# Fitting a helical minibinder to a bacterial HMA domain

We began with a minibinder of 90 residues that laid its second and third helices against a largely helical patch on an HMA domain-containing protein from Pasteurellaceae.

The target: MKKLLTALLLSLFTVFSVQAKDTPIKAEKQIVLKVNEMTCQLCAYLVNKELRNIDGVISTKASIKDRTVTVLENSKVTDEQLINAIHKLNYTAEVVK

The starting binder: SLKEKLKVALRRIIDRVKEGKKEGLPRKAAEDIEMMFINFLEENEDEPDPGGIYPVMILAAFKRIEDVLVKENSFEAALRFIRDFLEDLN

The two are predicted to dock like this:
């Protein structure tokens, strides 16, 4: 069962990679948050985890170098939800687009 | 409980700091400790944590351990901090 699930996930990742160029832009949006306290891998792990817990967040990619996290989300996600998720860690967040 | 499991993880982290001292590699010890905290959080994500307190404590603890190991180059200060953290959990 785990081997079959792993094969399915890999197949889905391949399809998503190809679809990145063909994905409807209007259905998904990308936002960049600046998180000045995100200076380490553990910091980024927890920021990603808090953001991914929000219903409608599709993916997150943290950059420790830039102290930003890029969020791919559907239209039901608000900036306030993103900022509040970061605040749970006692971190600050601001939208930088 | 999540508290008792964290105490076990912190004792393992103490051992990792002692090993880092023998190796003379504070940056590598800090990197390994960071991964040990990530693994702890992953392994225990289903444990009750009212208020979400443990990630915040662990973030603060790791940043202090990293500063002491890397910026101050002091394995003894890291050991003292972790032992004090263990005591505060009691």
């Amino acid at each position: 069962m785990k081997k079959l699930l792993t094969a399915l996930l890999l197949s889905l990742f391949t399809v998503f990679s190809v679809q990145a160029k063909d994905t409807p832009i209007k259905a998904e949006k990308q936002i960049v948050l600046k998180v000045n306290e995100m200076t380490c891998q553990l910091c980024a792990y927890l920021v990603n985890k808090e953001l991914r817990n929000i219903d409608g967040v599709i993916s997150t990619k943290a950059s420790i170098k830039d102290r930003t996290v890029t969020v791919l989300e559907n239209s039901k996600v608000t900036d306030e939800q993103l900022i509040n998720a970061i605040h749970k860690l006692n971190y600050t967040a601001e939208v930088v687009k | 409980s999540l508290k008792e499991k964290l105490k076990v993880a912190l004792r393992r982290i103490i051992d990792r700091v002692k090993e880092g001292k023998k190796e003379g590699l504070p940056r590598k010890a800090a990197e390994d400790i960071e991964m040990m905290f990530i693994n702890f959080l992953e392994e225990n994500e289903d444990e009750p944590d009212p208020g979400g307190i443990y990630p915040v404590m662990i973030l603060a603890a790791f940043k202090r351990i990293e500063d002491v190991l890397v910026k101050e180059n002091s394995f003894e200060a890291a050991l003292r901090f972790i032992r004090d953290f263990l005591e505060d959990l009691n």

Every structure here was predicted, and every judgment of binding was inferred from those models, with nothing measured.

From the binder's helix 2, Glu34 hydrogen-bonded to the target's backbone, while Ile38, Leu41 and Glu42 together covered target Gln41, Leu42, Tyr45 and Leu46. In the following loop, binder Glu45 formed a salt bridge with target Lys49. From helix 3, Pro55, Val56, Leu59 and Phe62 met a target surface made of Cys40, Leu42, Cys43, Leu46, Leu89 and Tyr91, and binder Lys63 hydrogen-bonded to target Thr39.

Each round started from the best design so far, which we'll call the incumbent.

## Round 1: E34D

Binder Glu34 hydrogen-bonded to the backbone of target Gln41 and Leu42 and rested against both. When E34D was introduced, the predicted complex was tighter.

Aspartate kept the hydrogen bonds but no longer packed against target Leu42, which binder Phe37 now met. The shorter acid may have let the helix settle closer. E34D was carried forward.

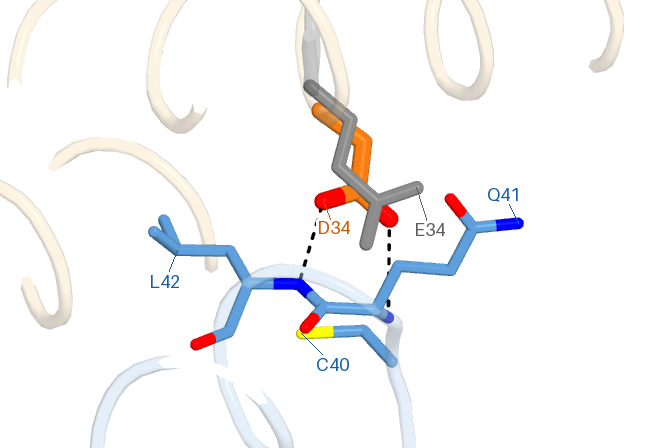
Here is E34D, with the old side chain gray, the new one orange, and target Cys40, Gln41 and Leu42 blue. Throughout, dashed lines are the polar contacts of just the one model drawn; the text goes by what most predictions agree on, which may be fewer bonds.

## Round 2: R27E + D34E

On binder helix 2, Arg27 had no lasting contact with the target, while Asp34 held the backbone of target Gln41 and Leu42. The computed effect of the pair was a looser hold.

Position 27 stayed out of contact. Glu34 resumed its old arrangement, and binder Phe37 lost target Leu42. Undoing the first round probably explained the decline, though the charge reversal could have contributed.

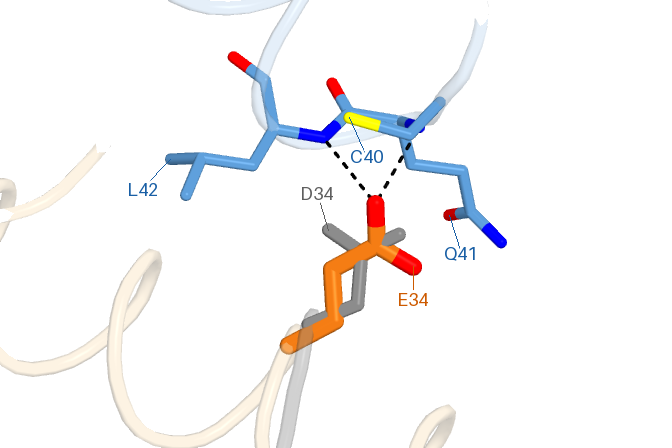
D34E appears beside target Cys40, Gln41 and Leu42.

## Round 3: L59G

Leu59, on binder helix 3, nestled among target Leu42, Cys43, Leu46, Leu89 and Tyr91. With L59G, predicted binding weakened relative to the incumbent.

Glycine only grazed target Leu42 and Leu46, and the binder's Leu41 and Pro55 both lost that Leu46. Removing the side chain likely left a hollow in the hydrophobic center, and glycine may also have softened the helix.

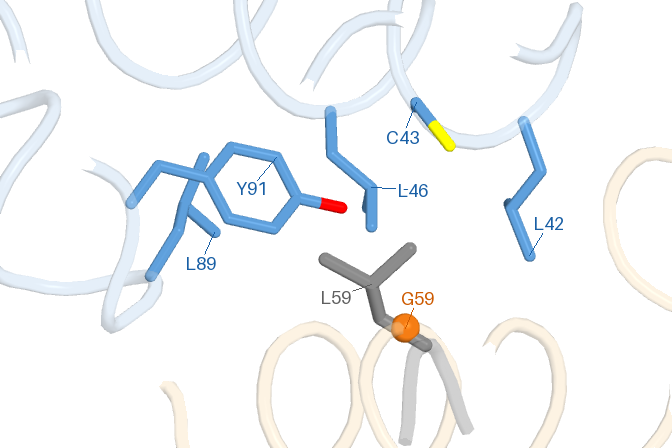
L59G is shown among target Leu42, Cys43, Leu46, Leu89 and Tyr91.

## Round 4: K63R

A turn farther along, binder Lys63 hydrogen-bonded to target Thr39. The predicted affinity of K63R showed no real departure from the incumbent.

Arginine bonded to the same partner, so one long, positive donor apparently stood in for another. Lysine stayed.

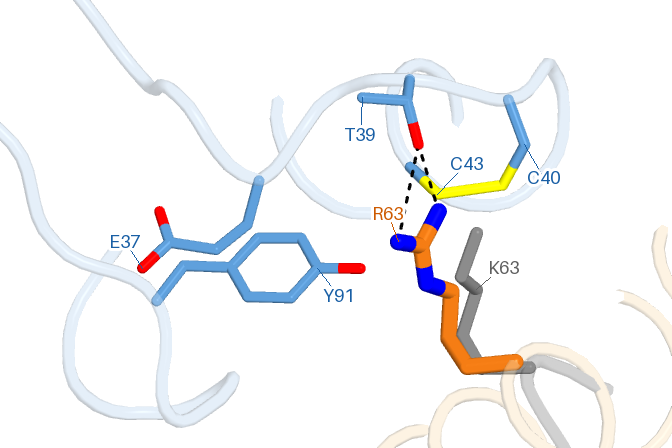
K63R is shown near target Thr39, Cys40, Cys43 and Tyr91.

## Round 5: D34T + I58W

Binder Asp34 gripped the backbone of target Gln41 and Leu42, while Ile58, on helix 3, only brushed that leucine. When D34T + I58W was introduced, the modelled complex was far weaker.

The binder could not be placed reliably, so there were no new contacts to read. Threonine lacks the carboxylate that suits backbone amides, and tryptophan may have crowded the interface. Either could have been responsible.

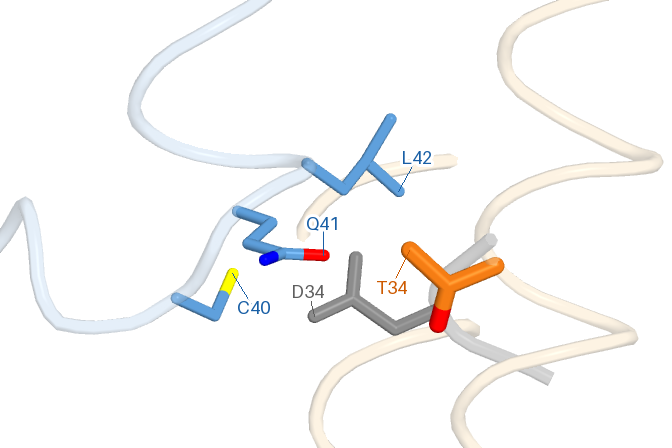
This view shows D34T with target Cys40, Gln41 and Leu42.

## Round 6: V56Y

In the incumbent, Val56 of helix 3 just skimmed target Lys88, Leu89 and Asn90. Changing it to tyrosine left the predicted hold about the same.

The ring lay against target Lys88 and Leu89, and the residue hydrogen-bonded to target Glu50. But binder Phe37 lost target Leu42, and binder Leu41 and Pro55 lost target Leu46. Gains at the rim seemed to be cancelled at the center, and the change was not kept.

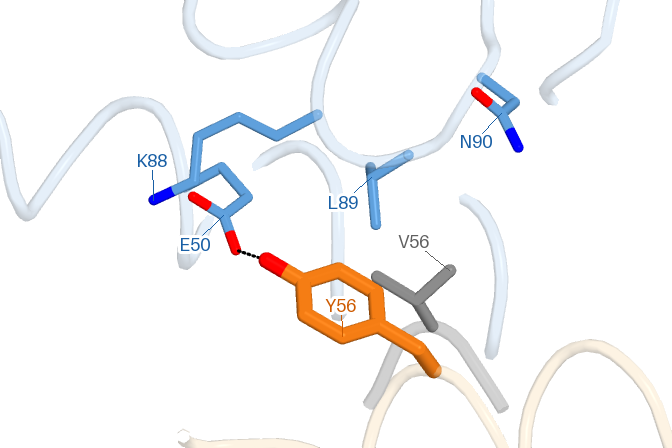
V56Y appears with target Glu50, Lys88, Leu89 and Asn90.

## Round 7: K63V

This round returned to binder Lys63 and its hydrogen bond with target Thr39. For K63V, the prediction was weaker binding than the incumbent's.

Valine lost the bond and made only glancing contact with target Tyr91. Together with the arginine result, this suggested that a long polar side chain suited the spot better than a short nonpolar one.

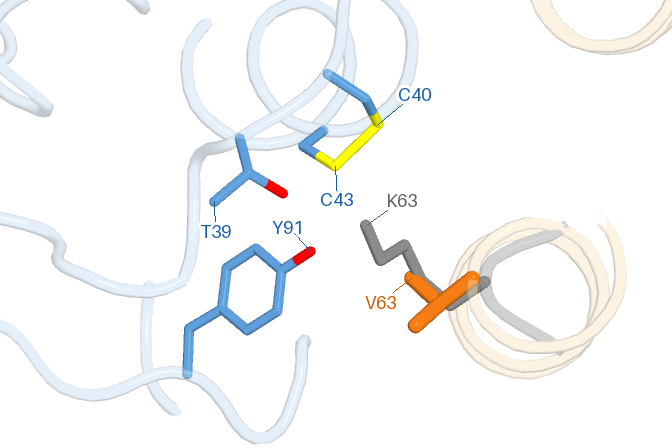
Target Thr39, Cys40, Cys43 and Tyr91 are drawn around K63V.

## Round 8: F37I + E42N

On binder helix 2, Phe37 leaned on target Leu42, and Glu42 on target Tyr45. Computed affinity for F37I + E42N showed a steep decline from the incumbent.

No trustworthy arrangement of the complex emerged. Both replacements were shorter and may have fallen short of their partners, but this round could not separate their effects.

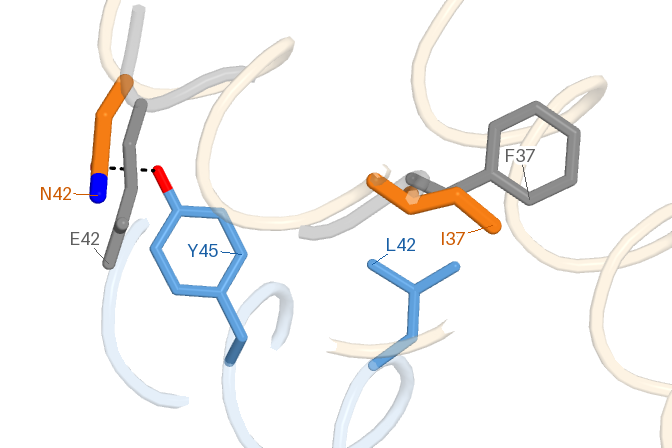
F37I and E42N are shown with target Leu42 and Tyr45.

## Round 9: V56I + F62Y

Binder Val56 lightly touched target Lys88, Leu89 and Asn90, and Phe62, on the same helix, covered target Cys40 and Leu42. With V56I + F62Y in place, the predicted complex was weaker.

Ile56 merely grazed target Lys88, while Tyr62 kept the old ring's partners. The added hydroxyl may have been costly to bury, or isoleucine may have fitted poorly; the contacts did not settle it.

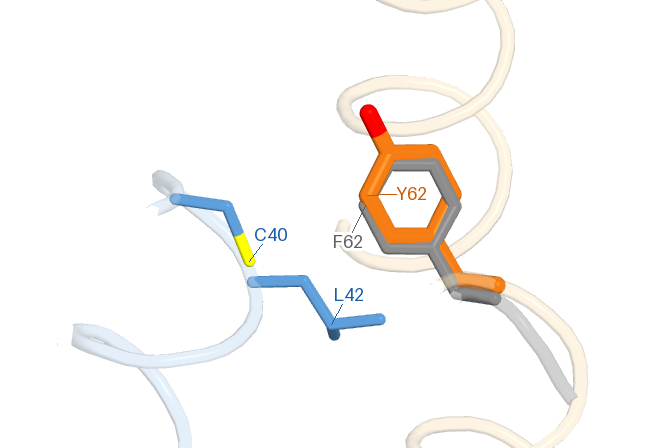
Here is F62Y beside target Cys40 and Leu42.

## Round 10: L59Y

Binder Leu59 occupied the pocket lined by target Leu42, Cys43, Leu46, Leu89 and Tyr91. The modelled effect of L59Y was a far looser hold.

The binder's position became uncertain. Tyrosine was probably too large or too polar for the pocket. Since glycine had also lost ground, the site seemed to favor a medium-sized hydrophobic side chain.

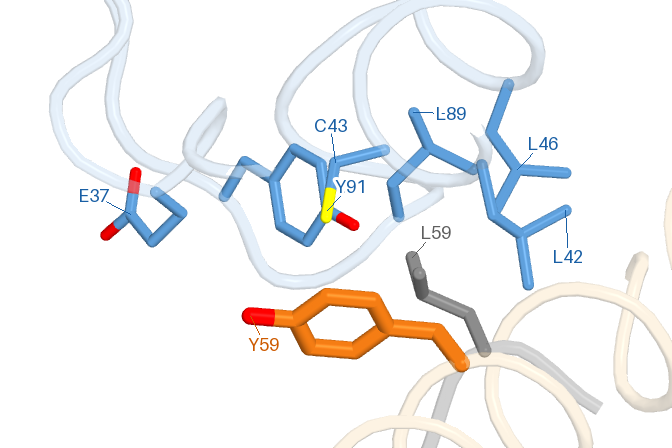
L59Y appears among target Leu42, Cys43, Leu46, Leu89 and Tyr91.

## Round 11: I38F + E42Y

Binder Ile38 lay across target Gln41, Leu42 and Tyr45, and binder Glu42 shared that tyrosine. With I38F + E42Y, predicted binding weakened sharply relative to the incumbent.

The models gave no dependable placement. Aromatic rings on successive turns of helix 2 may have crowded target Tyr45, although neither was tested alone.

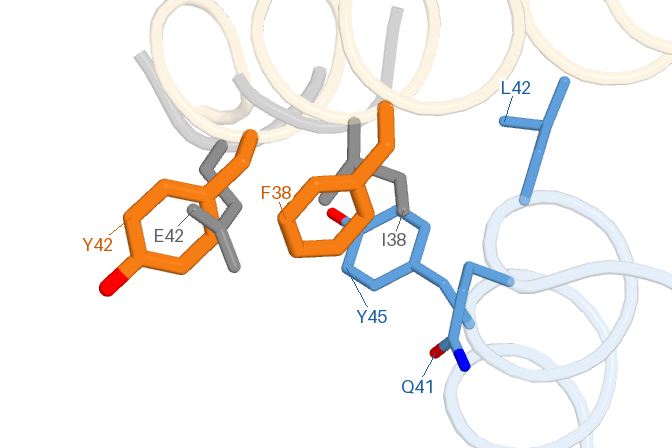
I38F and E42Y are drawn with target Gln41, Leu42 and Tyr45.

## Round 12: V56P + N73G

Binder Val56 sat at the fringe of target Lys88, Leu89 and Asn90, while Asn73, in a binder loop, had no stable target partner. Predicted affinity for V56P + N73G showed an improvement over the incumbent.

Pro56 settled against target Leu89, and Gly73 stayed out of contact. Proline can suit the beginning of a helix, and glycine can ease a turn, so either might have helped. Both were carried forward alongside E34D.

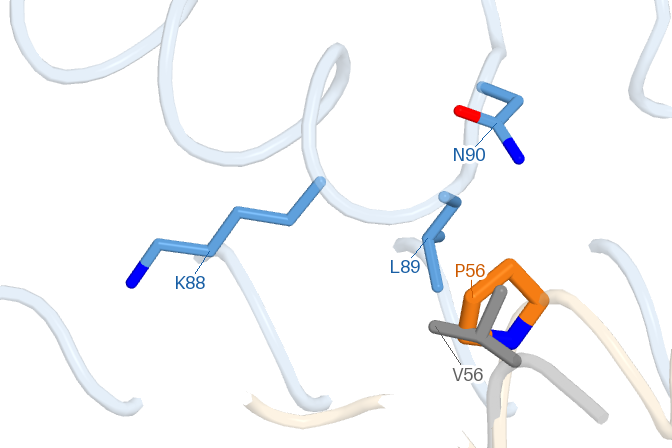
V56P is shown beside target Lys88, Leu89 and Asn90.

## Round 13: K22R

Lys22, on binder helix 1, made no sustained contact with the target. When K22R was introduced, the computed complex was essentially no different.

Arginine found no partner either. Keeping the same charge away from the interface presumably altered little, and the incumbent stood.

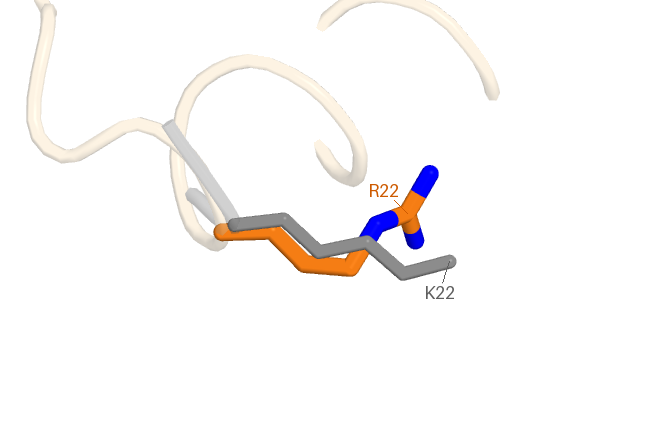
K22R is shown with no target residue near enough to draw.

## Round 14: I38M + E66R

Binder Ile38 rested on target Gln41, Leu42 and Tyr45, while Glu66, on helix 3, scarcely reached target Cys40. Together, I38M + E66R loosened the predicted hold.

Met38 kept the same partners, and Arg66 hydrogen-bonded to target Thr39, including its backbone. Binder Asp34 and Met35 picked up target Cys40 and Gln41, respectively. However, binder Lys63 lost target Thr39, and binder Leu41 lost target Tyr45. The arginine may simply have displaced the lysine while packing suffered nearby, but neither change was isolated.

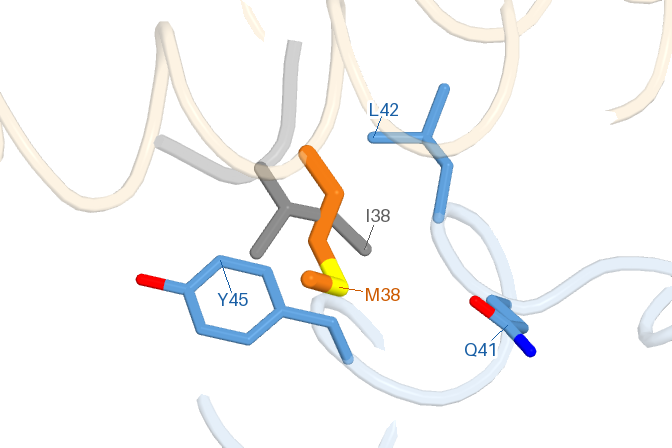
This view shows I38M with target Gln41, Leu42 and Tyr45.

## Round 15: L41F

Leu41, on binder helix 2, sat against target Tyr45 and Leu46. With L41F, predicted binding improved greatly relative to the incumbent.

Phenylalanine kept those partners and also reached target Leu42. Its broad ring likely filled the nonpolar space between them more completely. The gain came even though binder Lys63 lost its hydrogen bond to target Thr39. L41F joined the incumbent.

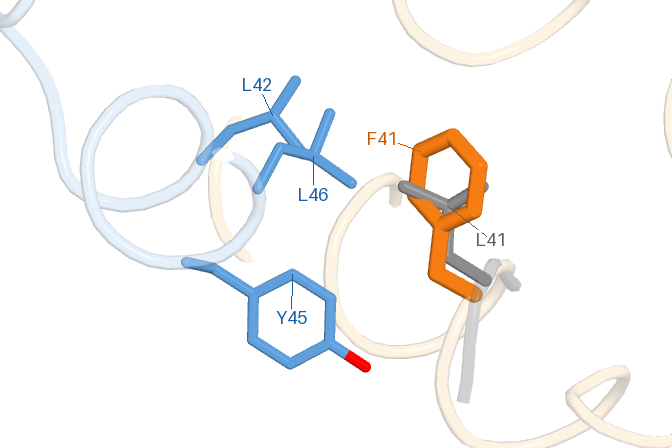
L41F appears among target Leu42, Tyr45 and Leu46.

## Round 16: I38V

Binder Ile38 still spanned target Gln41, Leu42 and Tyr45. Expected affinity for I38V was about level with the incumbent's.

Valine retained those contacts, while binder Asp34 gained target Cys40 and binder Met35 gained target Gln41. A slightly smaller branched side chain apparently sufficed, but isoleucine stayed.

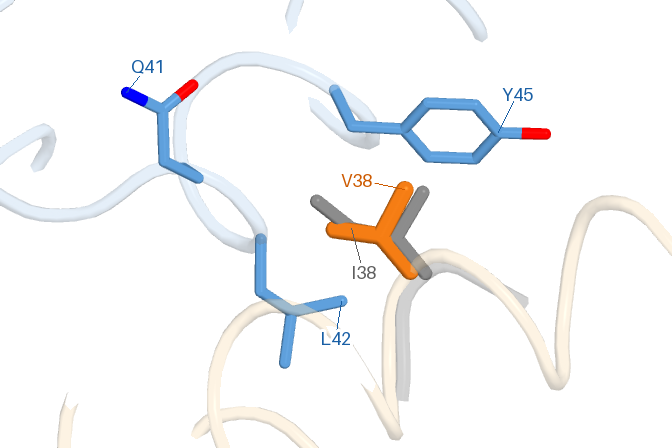
Target Gln41, Leu42 and Tyr45 are drawn beside I38V.

## Round 17: F37I + P55R

Binder Phe37 met target Leu42, and Pro55, early in helix 3, met target Leu46. When F37I + P55R was introduced, the predicted complex was far weaker.

No convincing binding geometry remained. F37I had now appeared in two severe declines, which cast suspicion on it, but placing a charged arginine against a leucine could also have been costly.

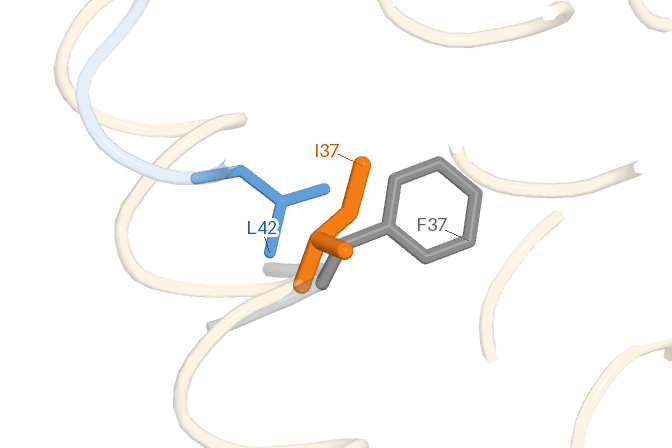
Here is F37I next to target Leu42.

## Round 18: P56I

Binder Pro56 rested against target Leu89. The computed effect of P56I was a looser hold.

Isoleucine touched target Lys88 as well as Leu89, so lost contacts did not explain the result. Proline may have helped by shaping the start of helix 3. As with tyrosine earlier, covering more of this rim brought no predicted benefit.

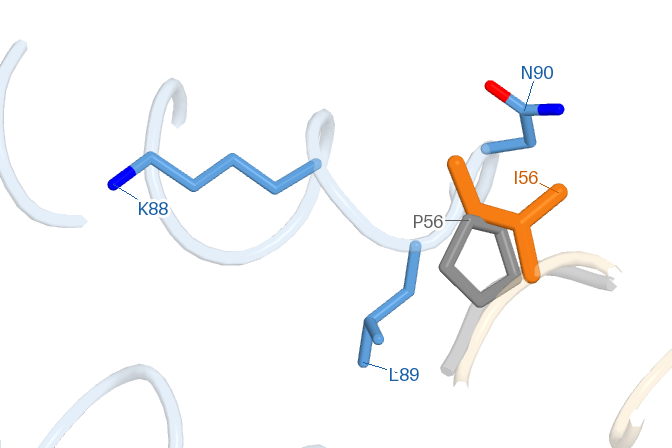
P56I is shown with target Lys88, Leu89 and Asn90.

## Round 19: F37V

Binder Phe37 lay against target Leu42, a helical turn from binder Asp34. For F37V, the prediction was much weaker binding than the incumbent's.

Valine still touched target Leu42, but Asp34 lost its packing against target Gln41 and its hydrogen bonds to the target's backbone. The ring therefore seemed to help hold that polar anchor in position, which would also fit the rounds containing F37I.

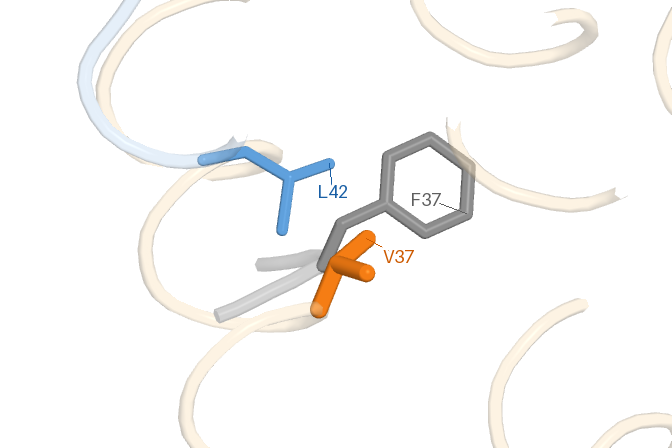
F37V appears beside target Leu42.

## The best design and what this target wants

The best design came from round 15 and carried E34D + L41F + V56P + N73G. It was predicted to bind far better than the starting design, with a confidently modelled interface.

Its sequence: SLKEKLKVALRRIIDRVKEGKKEGLPRKAAEDIDMMFINFFEENEDEPDPGGIYPPMILAAFKRIEDVLVKEGSFEAALRFIRDFLEDLN

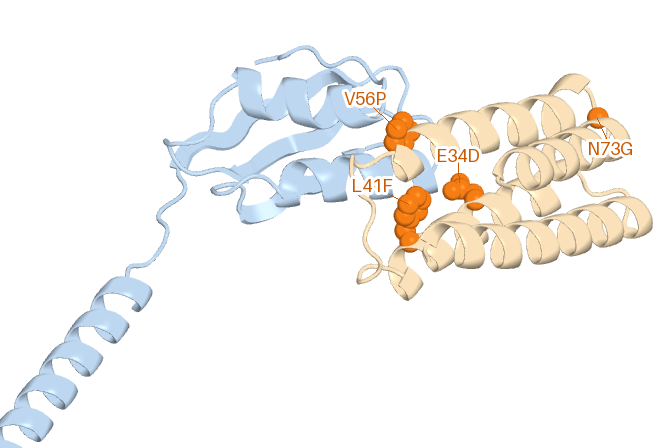
The whole final complex is shown with the target pale blue, the binder pale orange, and side chains that differ from the start as orange spheres.

The predictions favored a closely fitted hydrophobic surface over target Leu42, Tyr45 and Leu46, with a polar anchor beside it. On binder helix 2, that meant a short acid at 34 for the target's backbone, phenylalanines at 37 and 41, and a compact branched residue, isoleucine or valine, at 38.

On binder helix 3, they favored leucine at 59, flanked by Pro55 and Phe62, although those neighbors were only changed in pairs. Proline beat isoleucine at 56. Lysine or arginine beat valine at 63, even though the best design did without that position's hydrogen bond.

The models argued against shrinking binder Phe37 to a small branched residue, or putting glycine or tyrosine at 59. Less certainly, because the evidence came from paired changes, they disfavored large rings at 38, 42 and 58 and arginine at 55. Added hydrogen bonds at the rim brought no predicted gain when central packing was lost, so the predictions favored preserving that packing first.